# A minibinder against a Bathyarchaeota Toprim domain-containing protein

The target was a Toprim domain-containing protein from Candidatus Bathyarchaeota archaeon.

Target sequence: MKINQKRKKAMDELVSLLKEIHCYVDVIIVEGARDIKALKNFGCQAEIETLAHVGLGDYELAEQIASRYNRVLILTDYDAEGICLNQKFSSIFEHKDVKIDKELRNRIRRLMTIIGVYAIESLDNIKENLNV

Starting minibinder sequence: MERIEEKLEEVAKYRPFRGFEERVRRWLEQGAVSDEMAKRMFREQLRMIAEKYGLKLSEEDIEKMADIVVERLKKAIAQ

Predicted starting complex, target first:
Amino acid sequence: MKINQKRKKAMDELVSLLKEIHCYVDVIIVEGARDIKALKNFGCQAEIETLAHVGLGDYELAEQIASRYNRVLILTDYDAEGICLNQKFSSIFEHKDVKIDKELRNRIRRLMTIIGVYAIESLDNIKENLNV
Amino acid sequence: MERIEEKLEEVAKYRPFRGFEERVRRWLEQGAVSDEMAKRMFREQLRMIAEKYGLKLSEEDIEKMADIVVERLKKAIAQ
Repeated sequence: MKINQKRKKAMDELVSLLKEIHCYVDVIIVEGARDIKALKNFGCQAEIETLAHVGLGDYELAEQIASRYNRVLILTDYDAEGICLNQKFSSIFEHKDVKIDKELRNRIRRLMTIIGVYAIESLDNIKENLNV
Repeated sequence: MERIEEKLEEVAKYRPFRGFEERVRRWLEQGAVSDEMAKRMFREQLRMIAEKYGLKLSEEDIEKMADIVVERLKKAIAQ
């Protein structure tokens, strides 16, 4: 499938952003392992933590993250469930001394919408087709 | 004993600083960040740590500390 000029420009911007994102946030929180793989394939060098934990409550996970990092990006999917997860963990982090980068999440959402994808793990398929 | 080095020693007790230092060392080794970007990133981290833990660091202190940390990392990389 061919990408029009607008989608290709948005993809180039997203690739560039993800390659330098470690300069702006300390950790990216994702839903699972497929998201980690997708972000690393885009050249992301920031630390990535998943929400998929056995034996930890949400507050315990948030405490461990807050003890290790100062700047957090919550990058769950942009479907109903992912938005709910973002709201939940943003609320939990509200009481921890960390900075949640909501503007960067919104920037990535806008780029992904232009590209036509809504799940982080789906980025693997689009990058391969664009040959970037 | 120099005052700036004592302040660095105090900041180094905090886990977010030590973890960040390890990551920046790796990025400098790999060419993933420039010296100037590393200094900017350390200045921001130092401001956040000072606020989070109630440390009194002037902007002059922060600039000197960031310069010293990056130079130490570069020396360690070069051996």

Every structure here, and every gain, loss or tie in binding, was computed rather than measured.

## Helix 3 and the target's Asn70 loop

Step 1 swapped the binder's methionine 48 to isoleucine, in helix 3, where the methionine had rested against the target's Asn70 and Arg71. Our model suggested that the swap enhanced recognition of the target, and the variant became the incumbent, the design on which further swaps were made. Ile48 kept both contacts and added the target's Lys99, although the binder's Glu44 lost its salt bridge to Arg71 and its Lys52 lost a hydrogen bond to the target's Ala66 backbone. The stiffer, branched side chain may have fitted this patch more snugly.

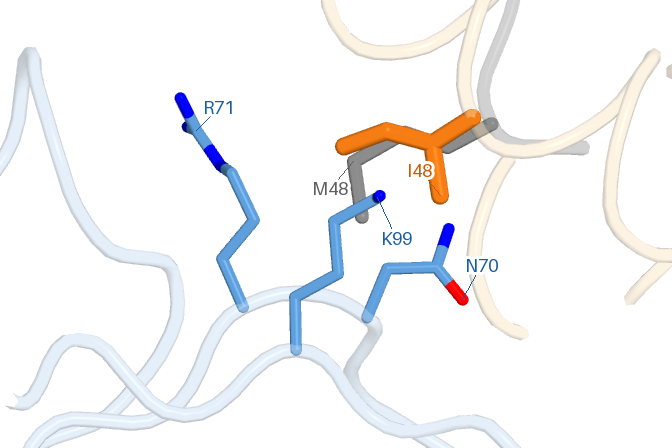
Methionine 48 (gray) to isoleucine (orange), with the target's Asn70, Arg71 and Lys99 in blue. Only one of the repeated predictions is pictured each time, with dashes for its possible hydrogen bonds; the text counts only contacts that most of the models share.

Step 2 changed glutamine 45 to asparagine and isoleucine 49 to serine, both in helix 3. The glutamine had hydrogen-bonded to the target's Asp26 and Asn70, while the isoleucine only grazed Asn70. Predicted binding after the swaps was greatly improved, and both were carried forward. Asn45 kept both partners and added a backbone hydrogen bond with Asn70, to which Ser49 also bonded. Elsewhere, the binder's Glu44 paired with the target's Lys99, and helix 2 lost salt bridges to the target's Asp26 and Glu47. Short polar side chains probably suited the Asn70 amide, though this step did not separate their effects.

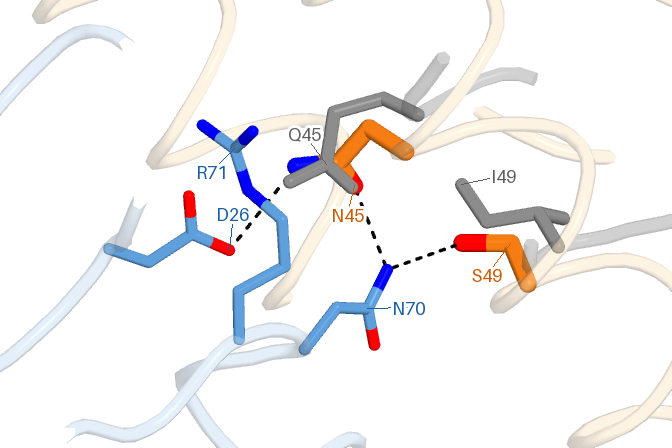
Glutamine 45 to asparagine and isoleucine 49 to serine, beside the target's Asp26, Asn70 and Arg71.

Step 3 swapped glutamate 44 to histidine, isoleucine 48 to leucine, serine 49 to threonine and lysine 52 to isoleucine. On the target, the glutamate had paired with Lys99, the isoleucine had touched Asn70, Arg71 and Lys99, and the serine had bonded to Asn70. The lysine had lain against Asp97 while bonding to Asn70 and the backbone of Ala66 and Tyr69. The computed verdict was a severely impaired binder. The variant could not be placed reliably, so lost polar links were only a plausible cause.

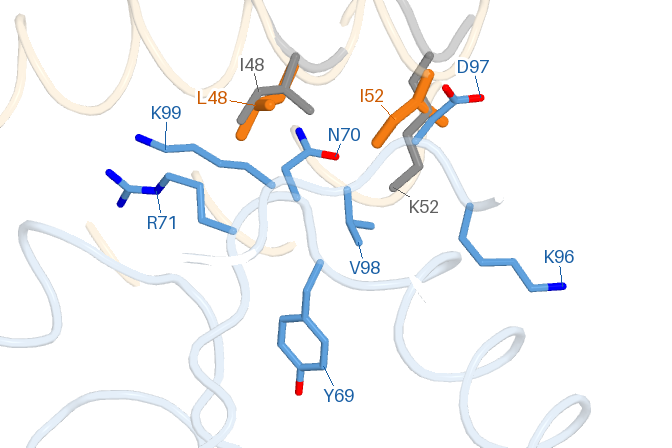
Lysine 52 to isoleucine and isoleucine 48 to leucine, overlaid on the incumbent's pose near the target's Asn70, Asp97 and Lys99.

Step 4 changed arginine 15 to alanine in helix 2, along with glutamate 44 to isoleucine, asparagine 45 to phenylalanine and serine 49 to threonine. The arginine had leaned on the target's Arg68, the glutamate had paired with Lys99, and the other two had bonded to Asn70. The binder bearing these swaps was predicted to engage the target far less tightly than the incumbent. No dependable arrangement emerged, though a phenyl ring could not have replaced the asparagine's side-chain hydrogen bonds.

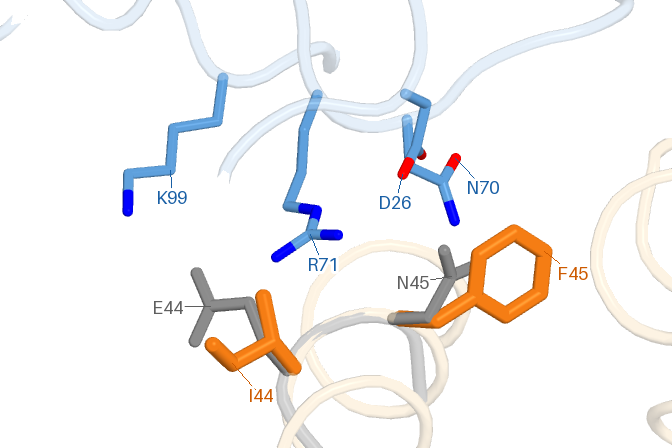
Asparagine 45 to phenylalanine and glutamate 44 to isoleucine, overlaid on the incumbent's pose by the target's Asp26, Asn70, Arg71 and Lys99.

## Helix 2 and the target's Arg68 and Asp26

Step 5 swapped arginine 15 to glycine. The arginine had lain against the target's Arg68 despite their shared positive charge. With this swap, affinity was expected to fall sharply. Gly15 hardly reached the target's Ser67 and Arg68, and the binder's Glu44 lost its bridge to Lys99. The long side chain's packing may have outweighed the repulsion, and glycine may also have destabilized the helix.

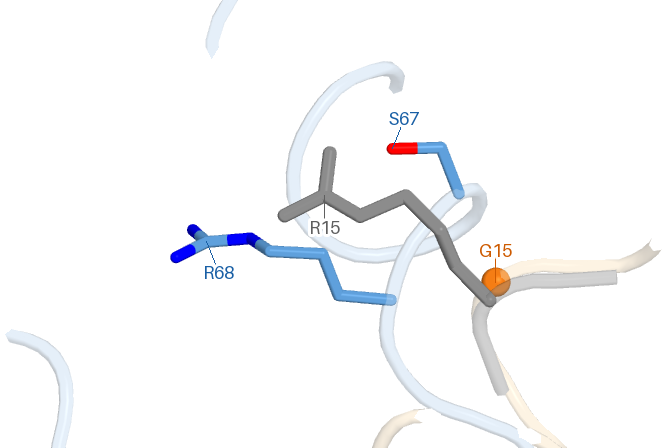
Arginine 15 to glycine, with the target's Ser67 and Arg68.

Step 6 changed arginine 3 to serine in a loop and, in helix 2, glycine 19 to isoleucine, phenylalanine 20 to lysine and tryptophan 27 to glutamine. The first two positions had made no lasting target contact; the phenylalanine had touched the target's Asp26, and the tryptophan its His22 and Gln45. So altered, the binder had a tighter modelled grip and became the incumbent.

Ile19 now met the target's Arg68, Lys20 formed a salt bridge with Asp26, Gln27 retained only His22, and Ser3 still had no steady partner. The binder's Arg23 and Glu44 gained bridges to the target's Glu47 and Arg71, respectively, while its Ile48 left Arg71. Filling space beside Arg68 and offering Asp26 an opposite charge both plausibly helped, but no single swap could be credited.

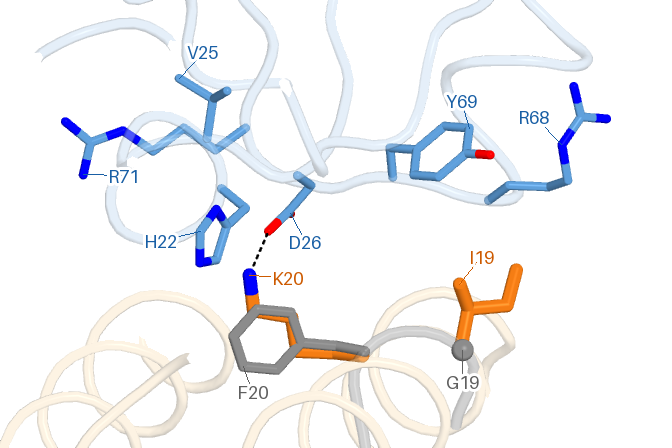
Phenylalanine 20 to lysine and glycine 19 to isoleucine, among target residues including Asp26, Arg68 and Tyr69.

## Around the target's Ala66 to Arg71

Step 7 swapped glutamate 44 to serine and serine 49 to arginine. The old residues had made a salt bridge to the target's Arg71 and a hydrogen bond to its Asn70, respectively. Our model suggested that the pair badly hindered recognition. It gave no trustworthy complex, but removing an acid and adding a bulky base probably sat poorly near the target's positive Arg71 and Lys99.

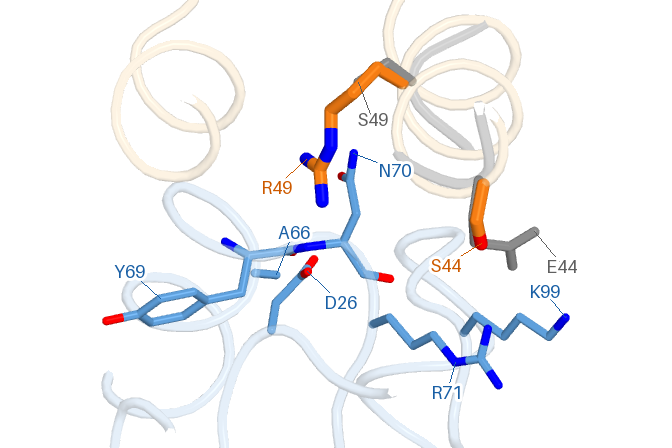
Serine 49 to arginine and glutamate 44 to serine, overlaid on the incumbent's pose near the target's Asn70, Arg71 and Lys99.

Step 8 changed lysine 52 to valine. The lysine had touched the target's Asp97 and hydrogen-bonded to Asn70 and the Ala66 and Tyr69 backbone. Predicted binding after the swap was much reduced. Val52 kept only the Asp97 contact, and the binder's Asn45 and Ala32 lost hydrogen bonds to the target's Asn70 and His22. This site apparently relied on lysine's reach and its terminal amine, both absent from valine.

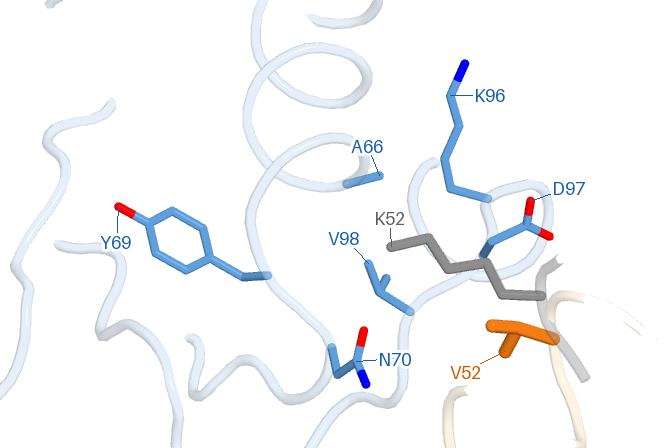
Lysine 52 to valine, with the target's Ala66, Tyr69, Asn70 and Asp97.

Step 9 returned the binder's asparagine 45 to glutamine. The asparagine had held the target's Asn70 through side-chain and backbone hydrogen bonds. The predicted verdict on this variant was a greatly impaired binder. The glutamine still bonded to Asn70, as the binder's Tyr14 now did, but the backbone bond and the bond from Ser49 disappeared. An extra methylene seemingly upset the local geometry, suggesting that asparagine had contributed in step 2.

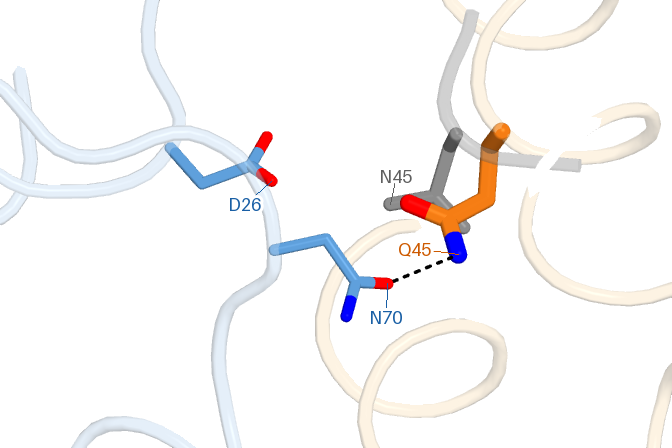
Asparagine 45 to glutamine, beside the target's Asp26 and Asn70.

Step 10 swapped proline 16 to tryptophan in helix 2, where the proline had nestled against the target's Ser67, Arg68, Tyr69 and Asn70. In the model, the binder bearing tryptophan engaged the target much less tightly than the incumbent. Trp16 touched Arg68 and Asn70 and made a backbone-to-backbone hydrogen bond with Ser67, but lost Tyr69. The binder's Asn45 and Ser49 each gave up a bond to Asn70, and its Glu44 lost the Arg71 bridge. The large ring probably disturbed a close fit that compact proline allowed.

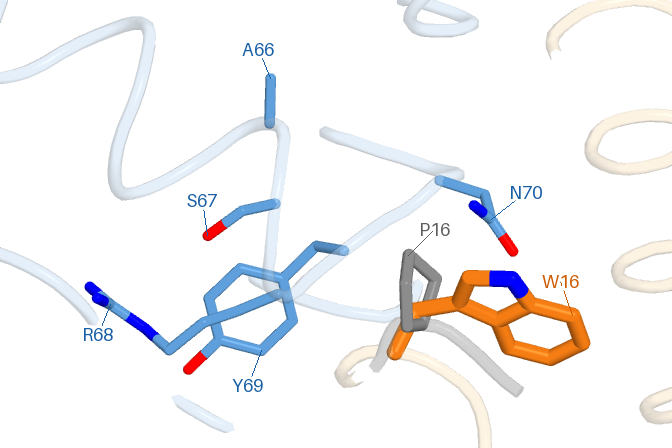
Proline 16 to tryptophan, against the target's Ala66 through Asn70.

Step 11 combined proline 16 to tryptophan with lysine 52 to alanine. Both old residues had contacted the target's Tyr69 and Asn70, from different helices. With the two swaps together, affinity was expected to drop far below the incumbent's. The binder's position was uncertain, but the result fitted the separate losses in steps 8 and 10.

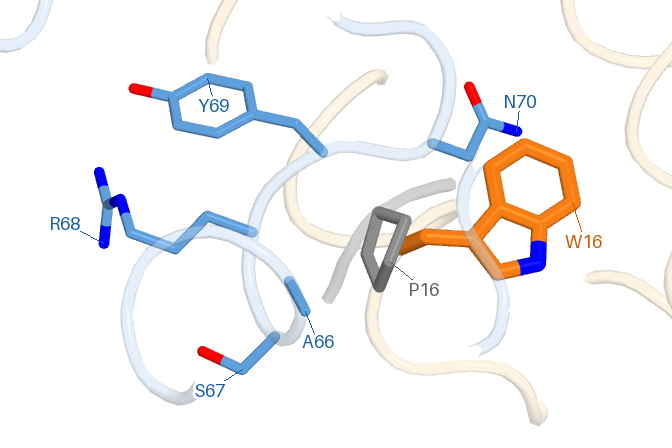
Proline 16 to tryptophan in step 11, with the target's Ala66 through Asn70.

Step 12 changed arginine 15 to lysine, glutamate 44 to tyrosine, isoleucine 48 to tyrosine and lysine 52 to phenylalanine. Their target partners had been, in order, Arg68; Arg71; Asn70 and Lys99; and Ala66, Tyr69, Asn70 and Asp97. The binder's predicted grip was thereby greatly loosened. No reliable placement was found, though the aromatic rings may have crowded helix 3's face while removing useful charges.

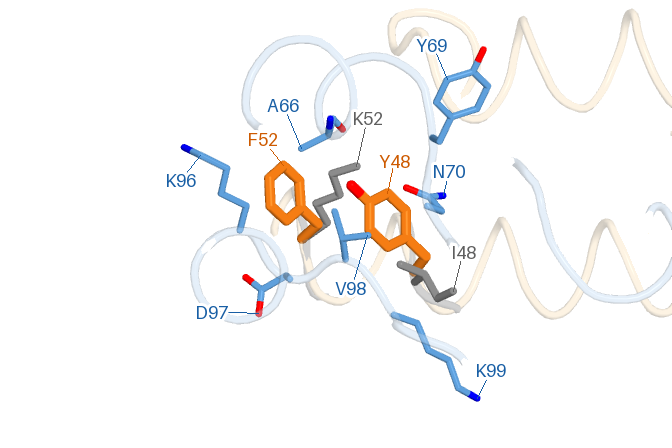
Lysine 52 to phenylalanine and isoleucine 48 to tyrosine, overlaid on the incumbent's pose near the target's Asn70, Asp97 and Lys99.

## The target's His22, Cys23, Arg68 and Asp97

Step 13 swapped glutamine 30 to glycine, valine 33 to arginine, methionine 37 to tyrosine and glutamate 51 to asparagine, across helix 2, the next loop and helix 3. On the target, the glutamine had brushed Gln45 and the valine His22 and Cys23; the methionine had rested on Cys23, and the glutamate had sat near the like-charged Asp97. Our model suggested that the set strongly hindered recognition. Without a credible complex, the contacts could not explain why.

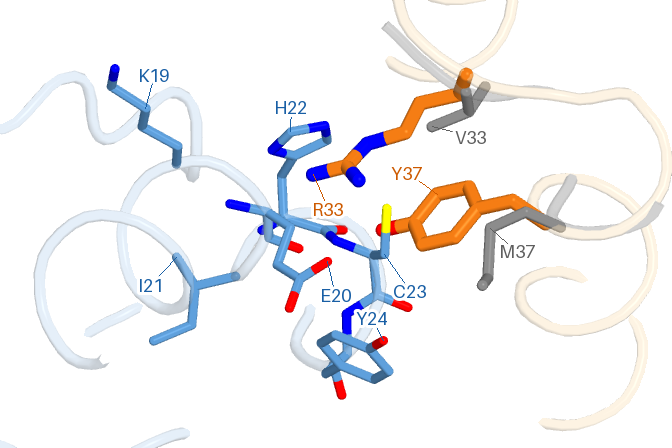
Methionine 37 to tyrosine and valine 33 to arginine, overlaid on the incumbent's pose along the target's Lys19 through Tyr24.

Step 14 changed lysine 20 to arginine and lysine 52 to aspartate. The first lysine had paired with the target's Asp26, and the second had bonded to Ala66, Tyr69 and Asn70 alongside Asp97. Computed binding after these swaps was sharply reduced. The geometry was unresolved, but the aspartate was the likelier cause, being short, unable to donate those hydrogen bonds and liable to repel Asp97.

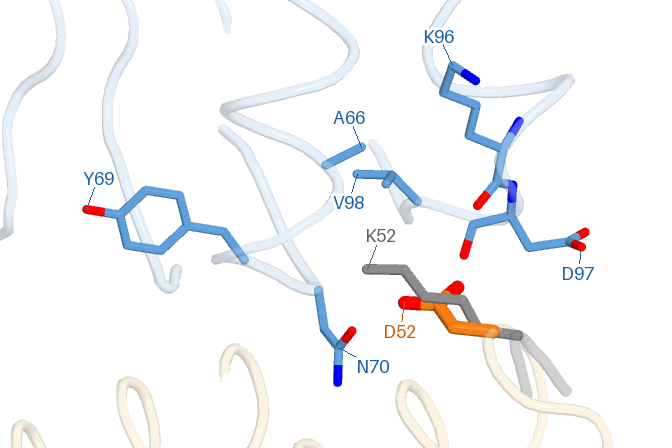
Lysine 52 to aspartate, overlaid on the incumbent's pose with the target's Ala66, Tyr69, Asn70 and Asp97.

Step 15 swapped alanine 32 to leucine in the loop after helix 2, where the alanine's backbone had hydrogen-bonded to the target's His22. The predicted verdict was a roughly equivalent binder, so the incumbent stayed. Leu32 kept the bond and added packing against the target's His22 and Gln45. The backbone bond, available to either residue, perhaps mattered more than side-chain size.

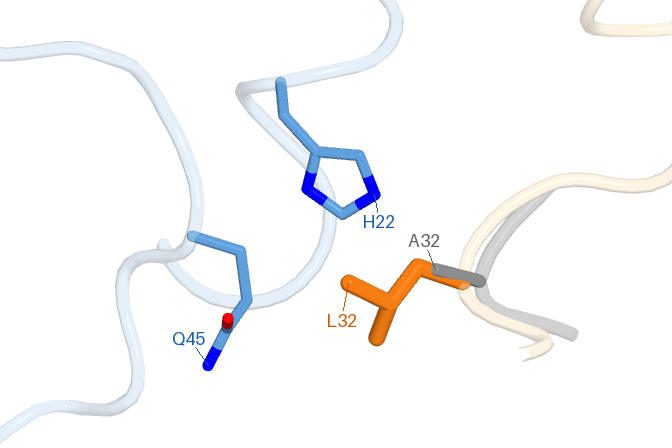
Alanine 32 to leucine, with the target's His22 and Gln45.

Step 16 changed arginine 15 to glutamate, valine 33 to methionine, methionine 41 to glutamate and glutamate 44 to glutamine. On the target, the arginine had met Arg68, the valine had skimmed His22 and Cys23, the methionine had lain on Cys23, and the glutamate had bridged to Arg71. The binder bearing these swaps was predicted to hold far less tightly than the incumbent, and it could not be positioned with any certainty. Any new attraction to Arg68 may have been outweighed by placing a charge against Cys23 and neutralizing Arg71's partner.

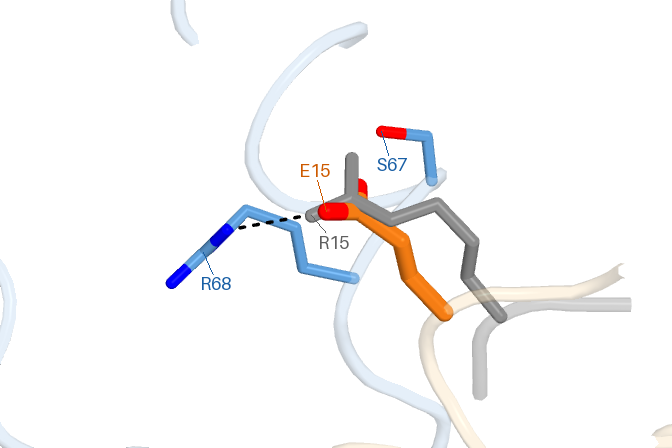
Arginine 15 to glutamate, with the target's Ser67 and Arg68.

Step 17 swapped isoleucine 19 to phenylalanine, methionine 37 to alanine, glutamate 44 to glutamine and asparagine 45 to proline. These had contacted the target's Arg68, Cys23, Arg71 and Asn70, respectively. With all four swaps, affinity was expected to decrease steeply. Phe19 still met Arg68 and Gln44 hydrogen-bonded to Arg71, but Ala37 lost steady contact and Pro45 scarcely reached Asn70. The binder also shifted, drawing its Arg15 and Pro16 off Arg68. Proline, which donates no hydrogen bond and distorts helices, was a plausible but unisolated cause.

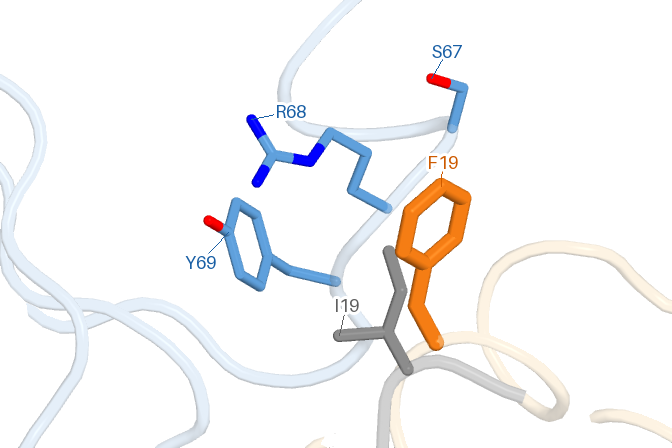
Isoleucine 19 to phenylalanine, with the target's Ser67, Arg68 and Tyr69.

## The whole interface

The best design was the incumbent from step 6, which carried the swaps of steps 1, 2 and 6. Its interface was modelled with confidence, and it was predicted to bind far better than the start.

Final sequence: MESIEEKLEEVAKYRPFRIKEERVRRQLEQGAVSDEMAKRMFRENLRISAEKYGLKLSEEDIEKMADIVVERLKKAIAQ

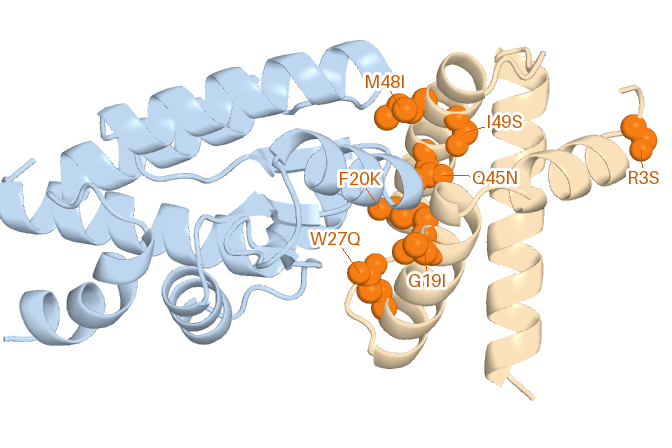
The final complex, with the target pale blue, the binder pale orange and side chains that differ from the start as orange spheres.

The predictions favored a binder that surrounded the target's Asn70 with hydrogen bonds, from short, polar Asn45 and Ser49 and from long, amine-tipped Lys52, with branched, hydrophobic Ile48 alongside. On helix 2 they favored compact Pro16 and long Arg15 against the target's Arg68 region. Single swaps supported all of these except Ser49.

Evidence from grouped swaps was less specific. It pointed to a hydrophobic residue at binder position 19 beside the target's Arg68, a base at 20 for its Asp26, an acid at 44 for its Arg71, and methionines at 37 and 41 over its Cys23. Position 32 tolerated leucine without predicted benefit.

The predictions disfavored glycine at binder position 15, a large ring at 16, a longer amide at 45 and loss of the lysine at 52. Every variant that replaced Glu44 also fared much worse, though always in company with other swaps.